Target, the taurine import ATP-binding protein TauB from Bacillota: MLSVDRLCVGYRTKKANIPVVRDLSFCMESERVLAILGPSGCGKSTLIGSLAGTVPIKSGTMTVFENGNPEPLSPKTHRIGVIPQNLGLLPWKTVRDNCLLPLRLRREPVTEERRKEIREIWQALDLMPLLDRYPTQLSGGQAQRAAVARAFILRPDLLLMDEPFSALDEITRQDARELFLSLWKRRPAVAILVTHSIEEALYLGHSVFVMGKREGKILLKTENPFFGVSDPRQPEYRQIRRLLRGRLRPDEEEDE

Starting design, a 64-residue minibinder: MSEKKKKKLRKKVKKLLKKYGGEYVDEKDVDNMTYEDMINYLMLRRLVSKDPEERKEILKILND

The predicted pose of the binder on its target:
Amino acid sequence: MLSVDRLCVGYRTKKANIPVVRDLSFCMESERVLAILGPSGCGKSTLIGSLAGTVPIKSGTMTVFENGNPEPLSPKTHRIGVIPQNLGLLPWKTVRDNCLLPLRLRREPVTEERRKEIREIWQALDLMPLLDRYPTQLSGGQAQRAAVARAFILRPDLLLMDEPFSALDEITRQDARELFLSLWKRRPAVAILVTHSIEEALYLGHSVFVMGKREGKILLKTENPFFGVSDPRQPEYRQIRRLLRGRLRPDEEEDE
Amino acid sequence: MSEKKKKKLRKKVKKLLKKYGGEYVDEKDVDNMTYEDMINYLMLRRLVSKDPEERKEILKILND
């Protein structure tokens, strides 16, 4: 379980502190995906950065339950996986080297059991023939799969994704979402996905929040009955889609 | 990014490697990094580092 309590994040100018996220609170159960929808520039990436510890917070707390005990969210004690929008692959290192980099930076020995698990991740993502290639030799989908492998190889306690599919064309994007979800289901972790795509949020998120343009205000929190549904045809799907669109773009009308 | 900002960041990343170890990345590798590569590397390194002084120093670099 992840608990975020009264989180404030901003930056300073000579004149003032400018809040990007103000007084944000939410909780997540273990083994769930939260999708956060919002318009460009709303503070989604700042929220991801604060949870990752790369953006300093002004106030508030972020707590993880491990073995029933609350502990502050910390890279010292928690494995935090990140899939950034630009994928973050090092171009002069092979796919293999990129995937293993988090373990090497942790100085974590790789047992035979771990090698077997890592190979299974590479096989599931169709990366085995690509391991000795460099990122510049990959398609966008192949590079995305390499970034996914790197995140899962870490065995994250918390997985943070900043528009992880945005560089892919629409057809490739859906295939990538399906592949990500299949892998996540094998070893579920607390996951937060920020996106501007309603379809992505409804496919990948157990819950969906809509973040407003200002101060990271959450305009809507909803449970999503369509998690993992590839082609939802129920009228309830159109209803939740319309609800989310209305909060994301309040000046647009929906049919029906 | 400006070349001045990139050169300044490169110097800071190299200093970090000298102080805390390269952990699979050396100074020659840093010479090949773009500005975004260095930011991505620093973010990843901060996420996985067990050394509190290293994490604090990386955070200062990232927010400079």

The binder's third helix lay across a largely hydrophobic stretch of the target that included A52, I80, V82, L90, L101, P102 and L105. Its fourth helix met the target loop around T54 and P56, while a binder loop and the second helix reached target W92, K93, D97, R104 and R107. All structures and outcomes described here are model predictions, and experiments might show different effects on binding.

The first step made the swap M43K in the third helix, where methionine had rested against target T54. Predicted affinity rose, and this design became the current lead. Lysine touched the same threonine, so the contacts did not explain the gain, though a charged tip may have suited this polar spot better than methionine did.

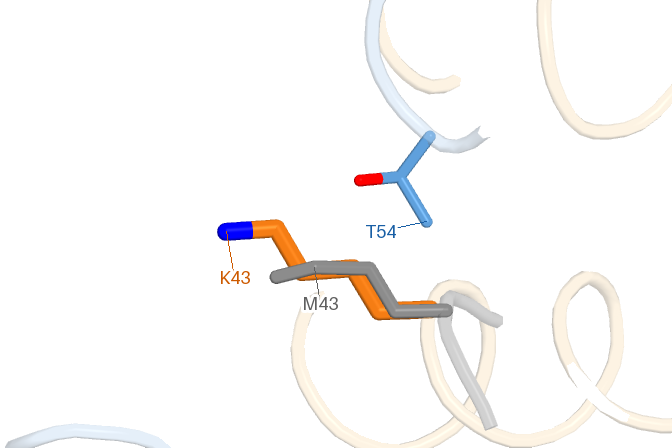
M43K beside target T54, with the old side chain in gray, the new one in orange and target residues in blue. Each close-up shows one of several predicted models, with close polar atoms joined by dashes; the text counts only contacts that most of the models share.

Next came Y24F with L59M. The loop tyrosine had contacted target D97, L101 and R104 and made a backbone hydrogen bond to K93, while the fourth-helix leucine had covered target T54, V55 and P56. The pair was predicted to be neutral and was not kept. Both replacements preserved those contacts, suggesting that the tyrosine hydroxyl contributed little.

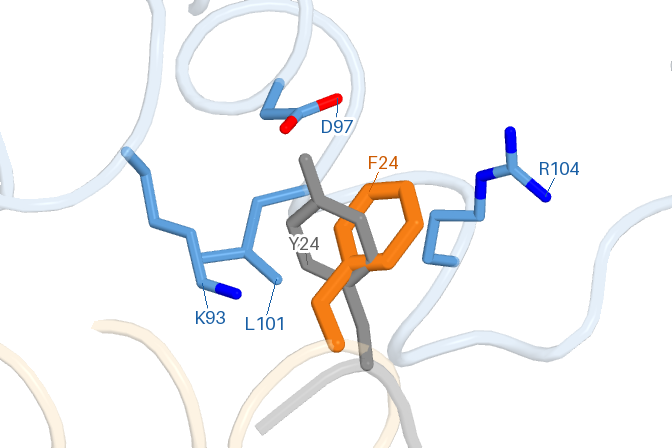
Y24F among target K93, D97, L101 and R104.

E23L replaced a loop glutamate that formed a salt bridge with target R107. The design ranked worse than the current lead. Leucine lay against target L105 and R107 without the charge pairing, and elsewhere binder L44 lost target P102 and binder R46 lost target T54. Any of these losses could have contributed.

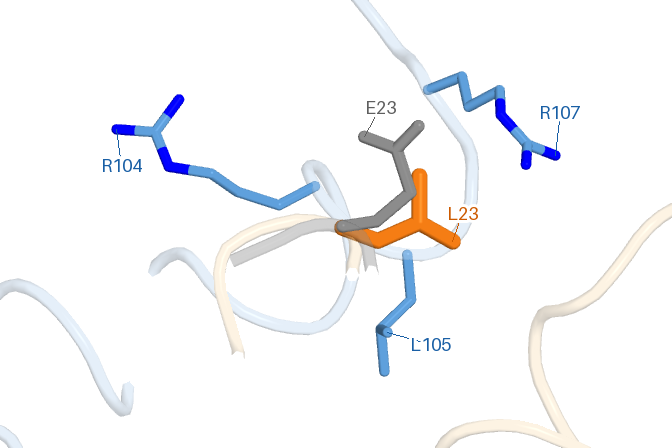
E23L near target R104, L105 and R107.

Y24P was then paired with N40D. The tyrosine had lain against target D97, L101 and R104 with its backbone bonded to K93, and the third-helix asparagine had hydrogen-bonded to target N86 beside G88. Predicted affinity fell sharply, and the binder could no longer be placed reliably. Proline may have distorted the loop, or aspartate may have brought an unwelcome charge.

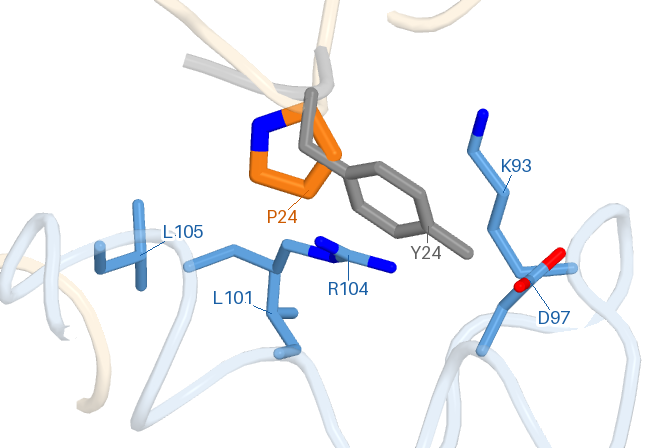
Y24P, laid onto the earlier design's pose, with target K93, D97, L101, R104 and L105.

R45M and L59E changed a third-helix arginine touching target L105 and the leucine over target T54, V55 and P56. Together they were predicted to impair binding severely. No dependable binding arrangement emerged. Putting a carboxylate against valine and proline was a plausible cause, but its effect was not separated from that of R45M.

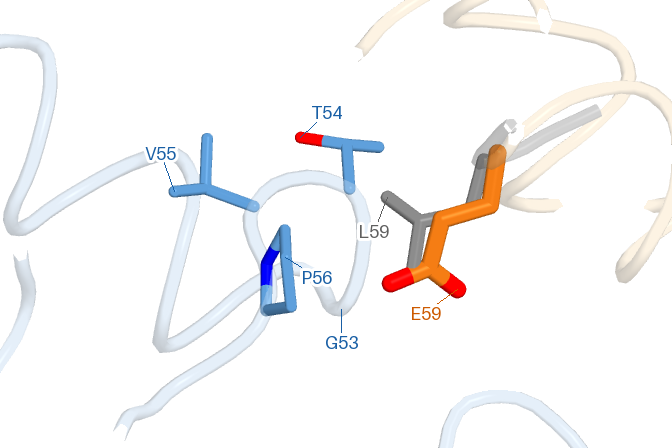
L59E beside target G53, T54, V55 and P56.

The single swap R45N altered the same arginine next to target L105. It was predicted to be deleterious. Asparagine still reached that leucine, while binder K50 gained contact with target R106 and binder L59 lost target P56. The shorter side chain perhaps changed how the helices sat on the site.

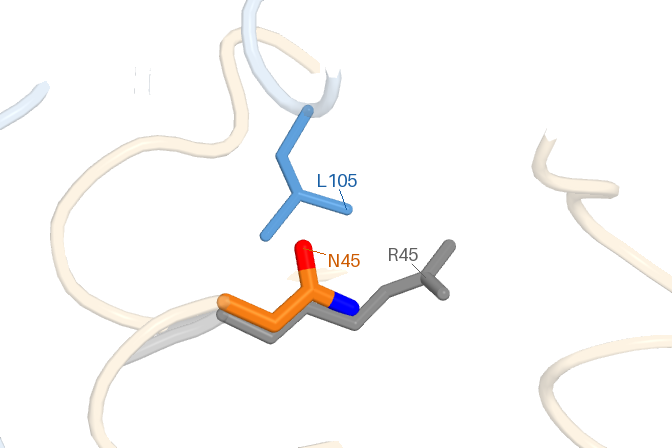
R45N next to target L105.

Y41K and L62M replaced a third-helix tyrosine lying on target L90 and a fourth-helix leucine touching target T54. This variant ranked far worse, with no trustworthy placement on the target. Trading an aromatic ring for a charge against leucine seemed the likelier cause, although neither swap was tried alone.

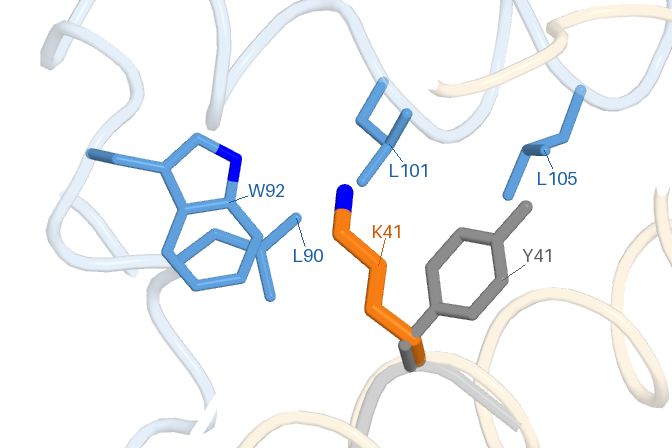
Y41K, laid onto the earlier design's pose, with target L90, W92, L101 and L105.

L44F changed the third-helix leucine nestled among target L101, P102 and L105. Predicted affinity fell steeply, and the binder's position became uncertain. A rigid, bulky ring probably did not fit the space that leucine had filled, even though both side chains are hydrophobic.

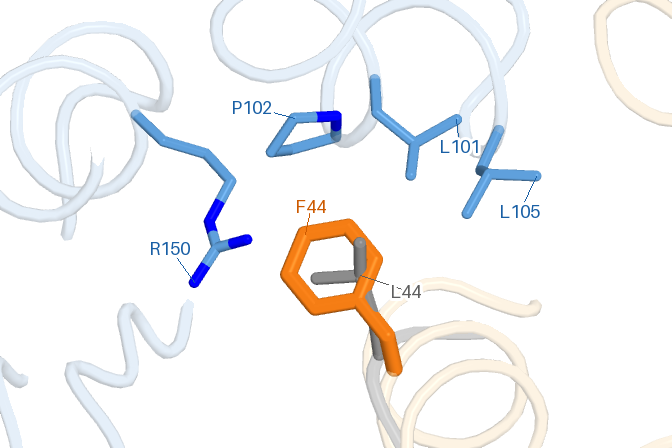
L44F among target L101, P102, L105 and R150.

Another step combined E23M and L44M, replacing the glutamate paired with target R107 and the leucine against target L101, P102 and L105. The combination was predicted to be strongly deleterious. Without a credible model of the complex, the contacts offered no explanation, though loosening two points of attachment at once may have been too much for this lead.

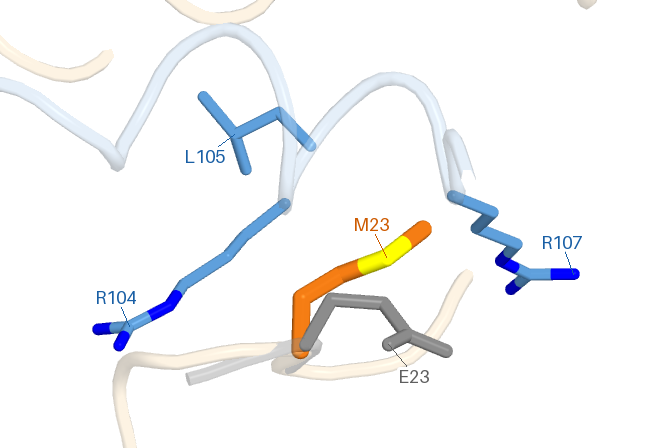
E23M near target R104, L105 and R107.

E36Q and L47T both lay in the third helix, where the glutamate had hydrogen-bonded to target N86 and the leucine had contacted target A52, I80 and V82. Predicted affinity rose markedly, and both swaps joined M43K in the current lead. Binder Q36 only grazed target N86. Binder T47 kept target A52 and I80, gave up V82 and added a hydrogen bond to the A52 backbone, while binder K50 came against target K76 and R106. Threonine can satisfy a backbone polar group while its methyl keeps a hydrophobic contact. That was an attractive explanation, but the gain belonged to the pair.

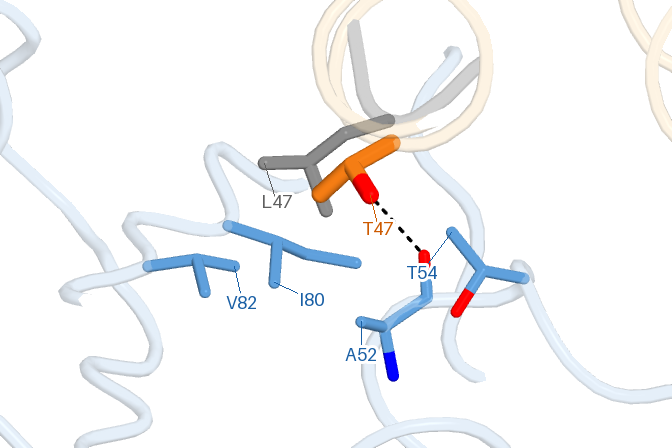
L47T with target A52, T54, I80 and V82.

R46D and V48I followed in the same helix. The arginine had touched target G53 and T54 and hydrogen-bonded to the G53 backbone, and the valine had met target P102, L105 and R106. The design ranked worse. Isoleucine retained valine's contacts and added target L154, but aspartate kept only target T54, and several contacts elsewhere slipped. Aspartate's inability to donate a hydrogen bond to the backbone may have outweighed any gain from the larger hydrophobe.

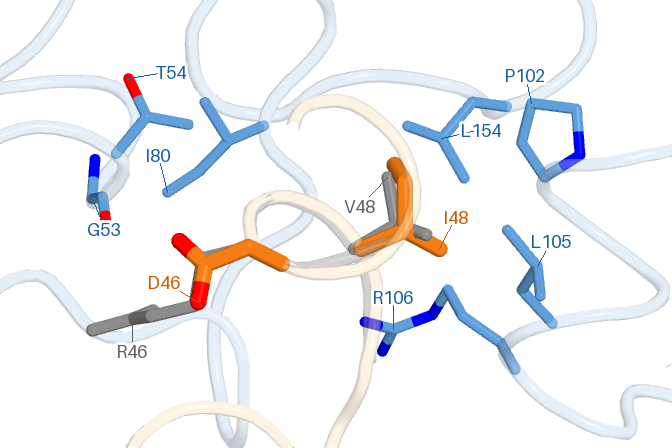
V48I and R46D with target G53, T54, P102, L105, R106 and L154.

In the fourth helix, E54M and L62E replaced a glutamate at the edge of contact with target R107 and the leucine against target T54. They were predicted to impair binding. Methionine found no consistent partner, and the new glutamate hardly reached target T54. Binder R46 and L59 also lost that threonine, suggesting that this side of the interface had loosened.

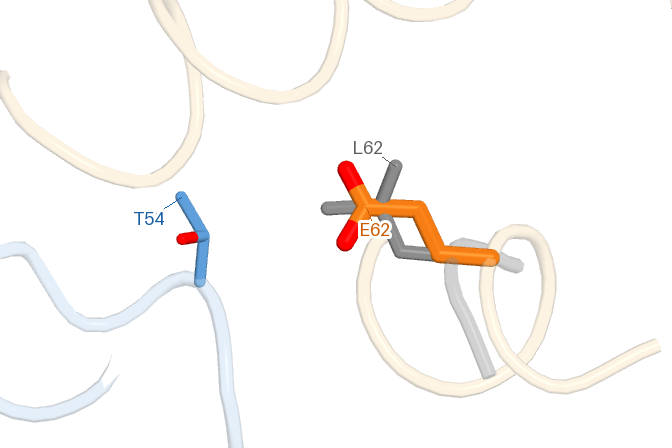
L62E beside target T54.

E23F and Y24E reversed the order of acidic and aromatic residues in the binder loop. The glutamate had touched target L105 and paired with R107, and the tyrosine had contacted target D97, L101 and R104. Predicted affinity held steady, and the current lead stayed. Binder F23 spread over target R104, L105 and R107, while binder E24 formed a salt bridge with target R104 but sat near the like charge of D97. Gains and losses may have cancelled.

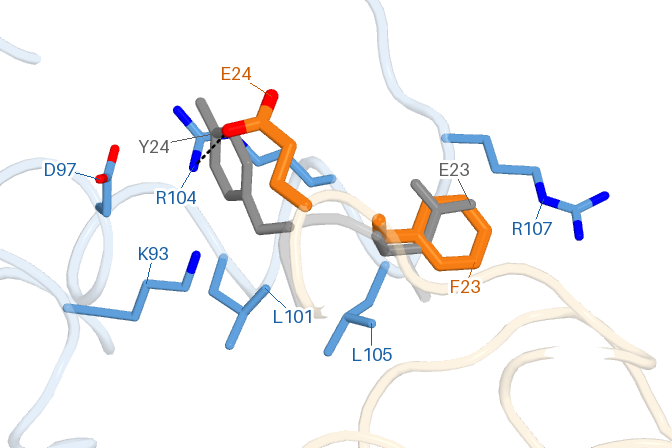
Y24E and E23F among target K93, D97, L101, R104, L105 and R107.

L59F put an aromatic ring in place of the leucine covering target T54, V55 and P56. It ranked level with the current lead and was not adopted. Phenylalanine covered the same residues, and additions elsewhere included a hydrogen bond from binder N63 to the target T54 backbone. This surface apparently had room for a larger hydrophobe without rewarding it.

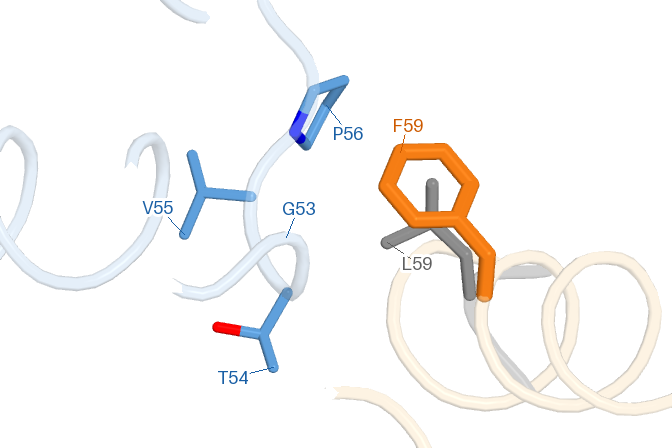
L59F over target G53, T54, V55 and P56.

E23L was tried again, now on the lead carrying E36Q and L47T, where the glutamate touched target L105 and formed its salt bridge with R107. This time the swap was predicted to be neutral, and it was left out. Leucine touched both residues without the charge pairing, and no contacts were lost elsewhere. The rest of this interface may have been better able to absorb the change.

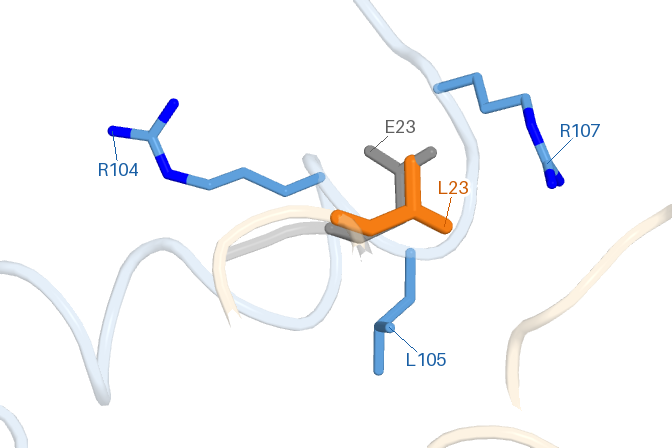
E23L alongside target R104, L105 and R107.

V48A and R55N shortened the valine against target P102, L105 and R106 and a fourth-helix arginine against target P75. The ranking scarcely moved, so the current lead remained. Alanine kept target P102, L105 and the backbone hydrogen bond to R106, whereas asparagine only brushed target P75. Neither original side chain seemed to be needed at its full size.

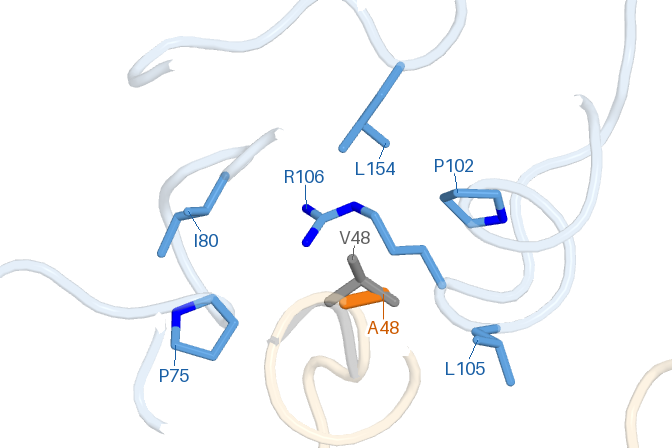
V48A with target P75, I80, P102, L105, R106 and L154.

K43A trimmed the lysine that rested on target T54. Predicted affinity was essentially unchanged, and lysine was retained. Alanine made only faint contact with the threonine, which suggested that the earlier gain from M43K owed more to removing methionine than to adding a charge, although the two swaps were made on different leads.

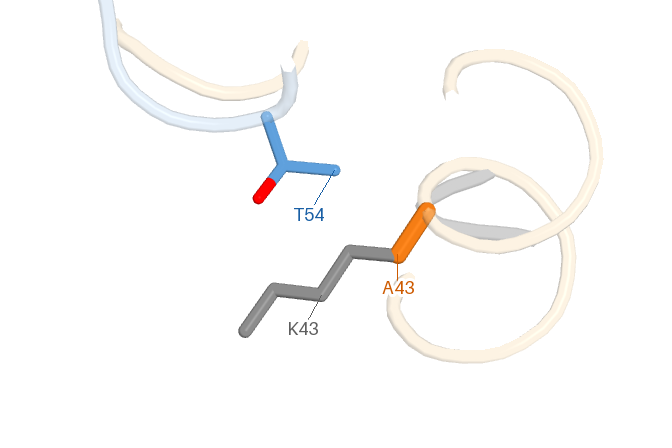
K43A beside target T54.

E23Q and L44M replaced the glutamate at target L105 and R107 and the leucine among target L101, P102 and L105. The pair was predicted to be neutral and was not carried forward. Glutamine contacted target R104 and L105, while methionine kept target P102 and L105 and exchanged L101 for R150. A flexible chain could apparently be accommodated here. The contrast with E23M plus L44M could have reflected either the newer lead or the different residue at binder position 23.

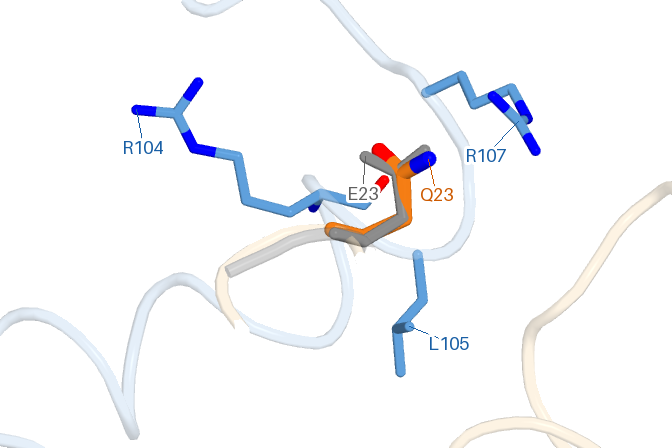
E23Q near target R104, L105 and R107.

The best design carried M43K, E36Q and L47T, had a confidently predicted interface and ranked far better than the start: MSEKKKKKLRKKVKKLLKKYGGEYVDEKDVDNMTYQDMINYLKLRRTVSKDPEERKEILKILND

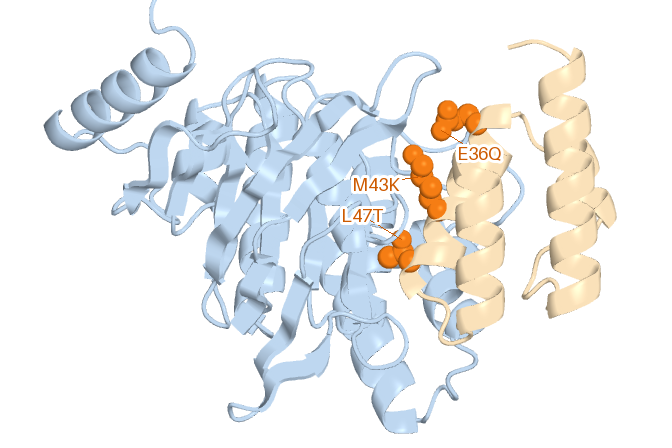
The final complex, with the target in pale blue, the binder in pale orange and the side chains changed by E36Q, M43K and L47T as orange spheres.

Overall, the predictions favored an interface carried by the binder's third helix, with an aliphatic residue at 44, most safely leucine, against target L101, P102 and L105. They favored threonine at binder 47, bonded to the target A52 backbone, together with glutamine at 36, and preferred arginine to asparagine at 45 and lysine to methionine at 43. Paired swaps gave less direct support for binder Y41 on target L90, binder N40 at target N86, binder R46 at the target G53 backbone, and hydrophobic residues at binder 59 and 62 over the target T54 loop. Once E36Q and L47T were present, binder positions 23, 24, 43, 48 and 55 accepted some substitutions without predicted gain. The clearest thing to avoid was an aromatic ring at binder 44. Proline at 24, lysine at 41 and acidic residues at 40, 46, 59 or 62 were also disfavored, though each was seen only alongside another swap.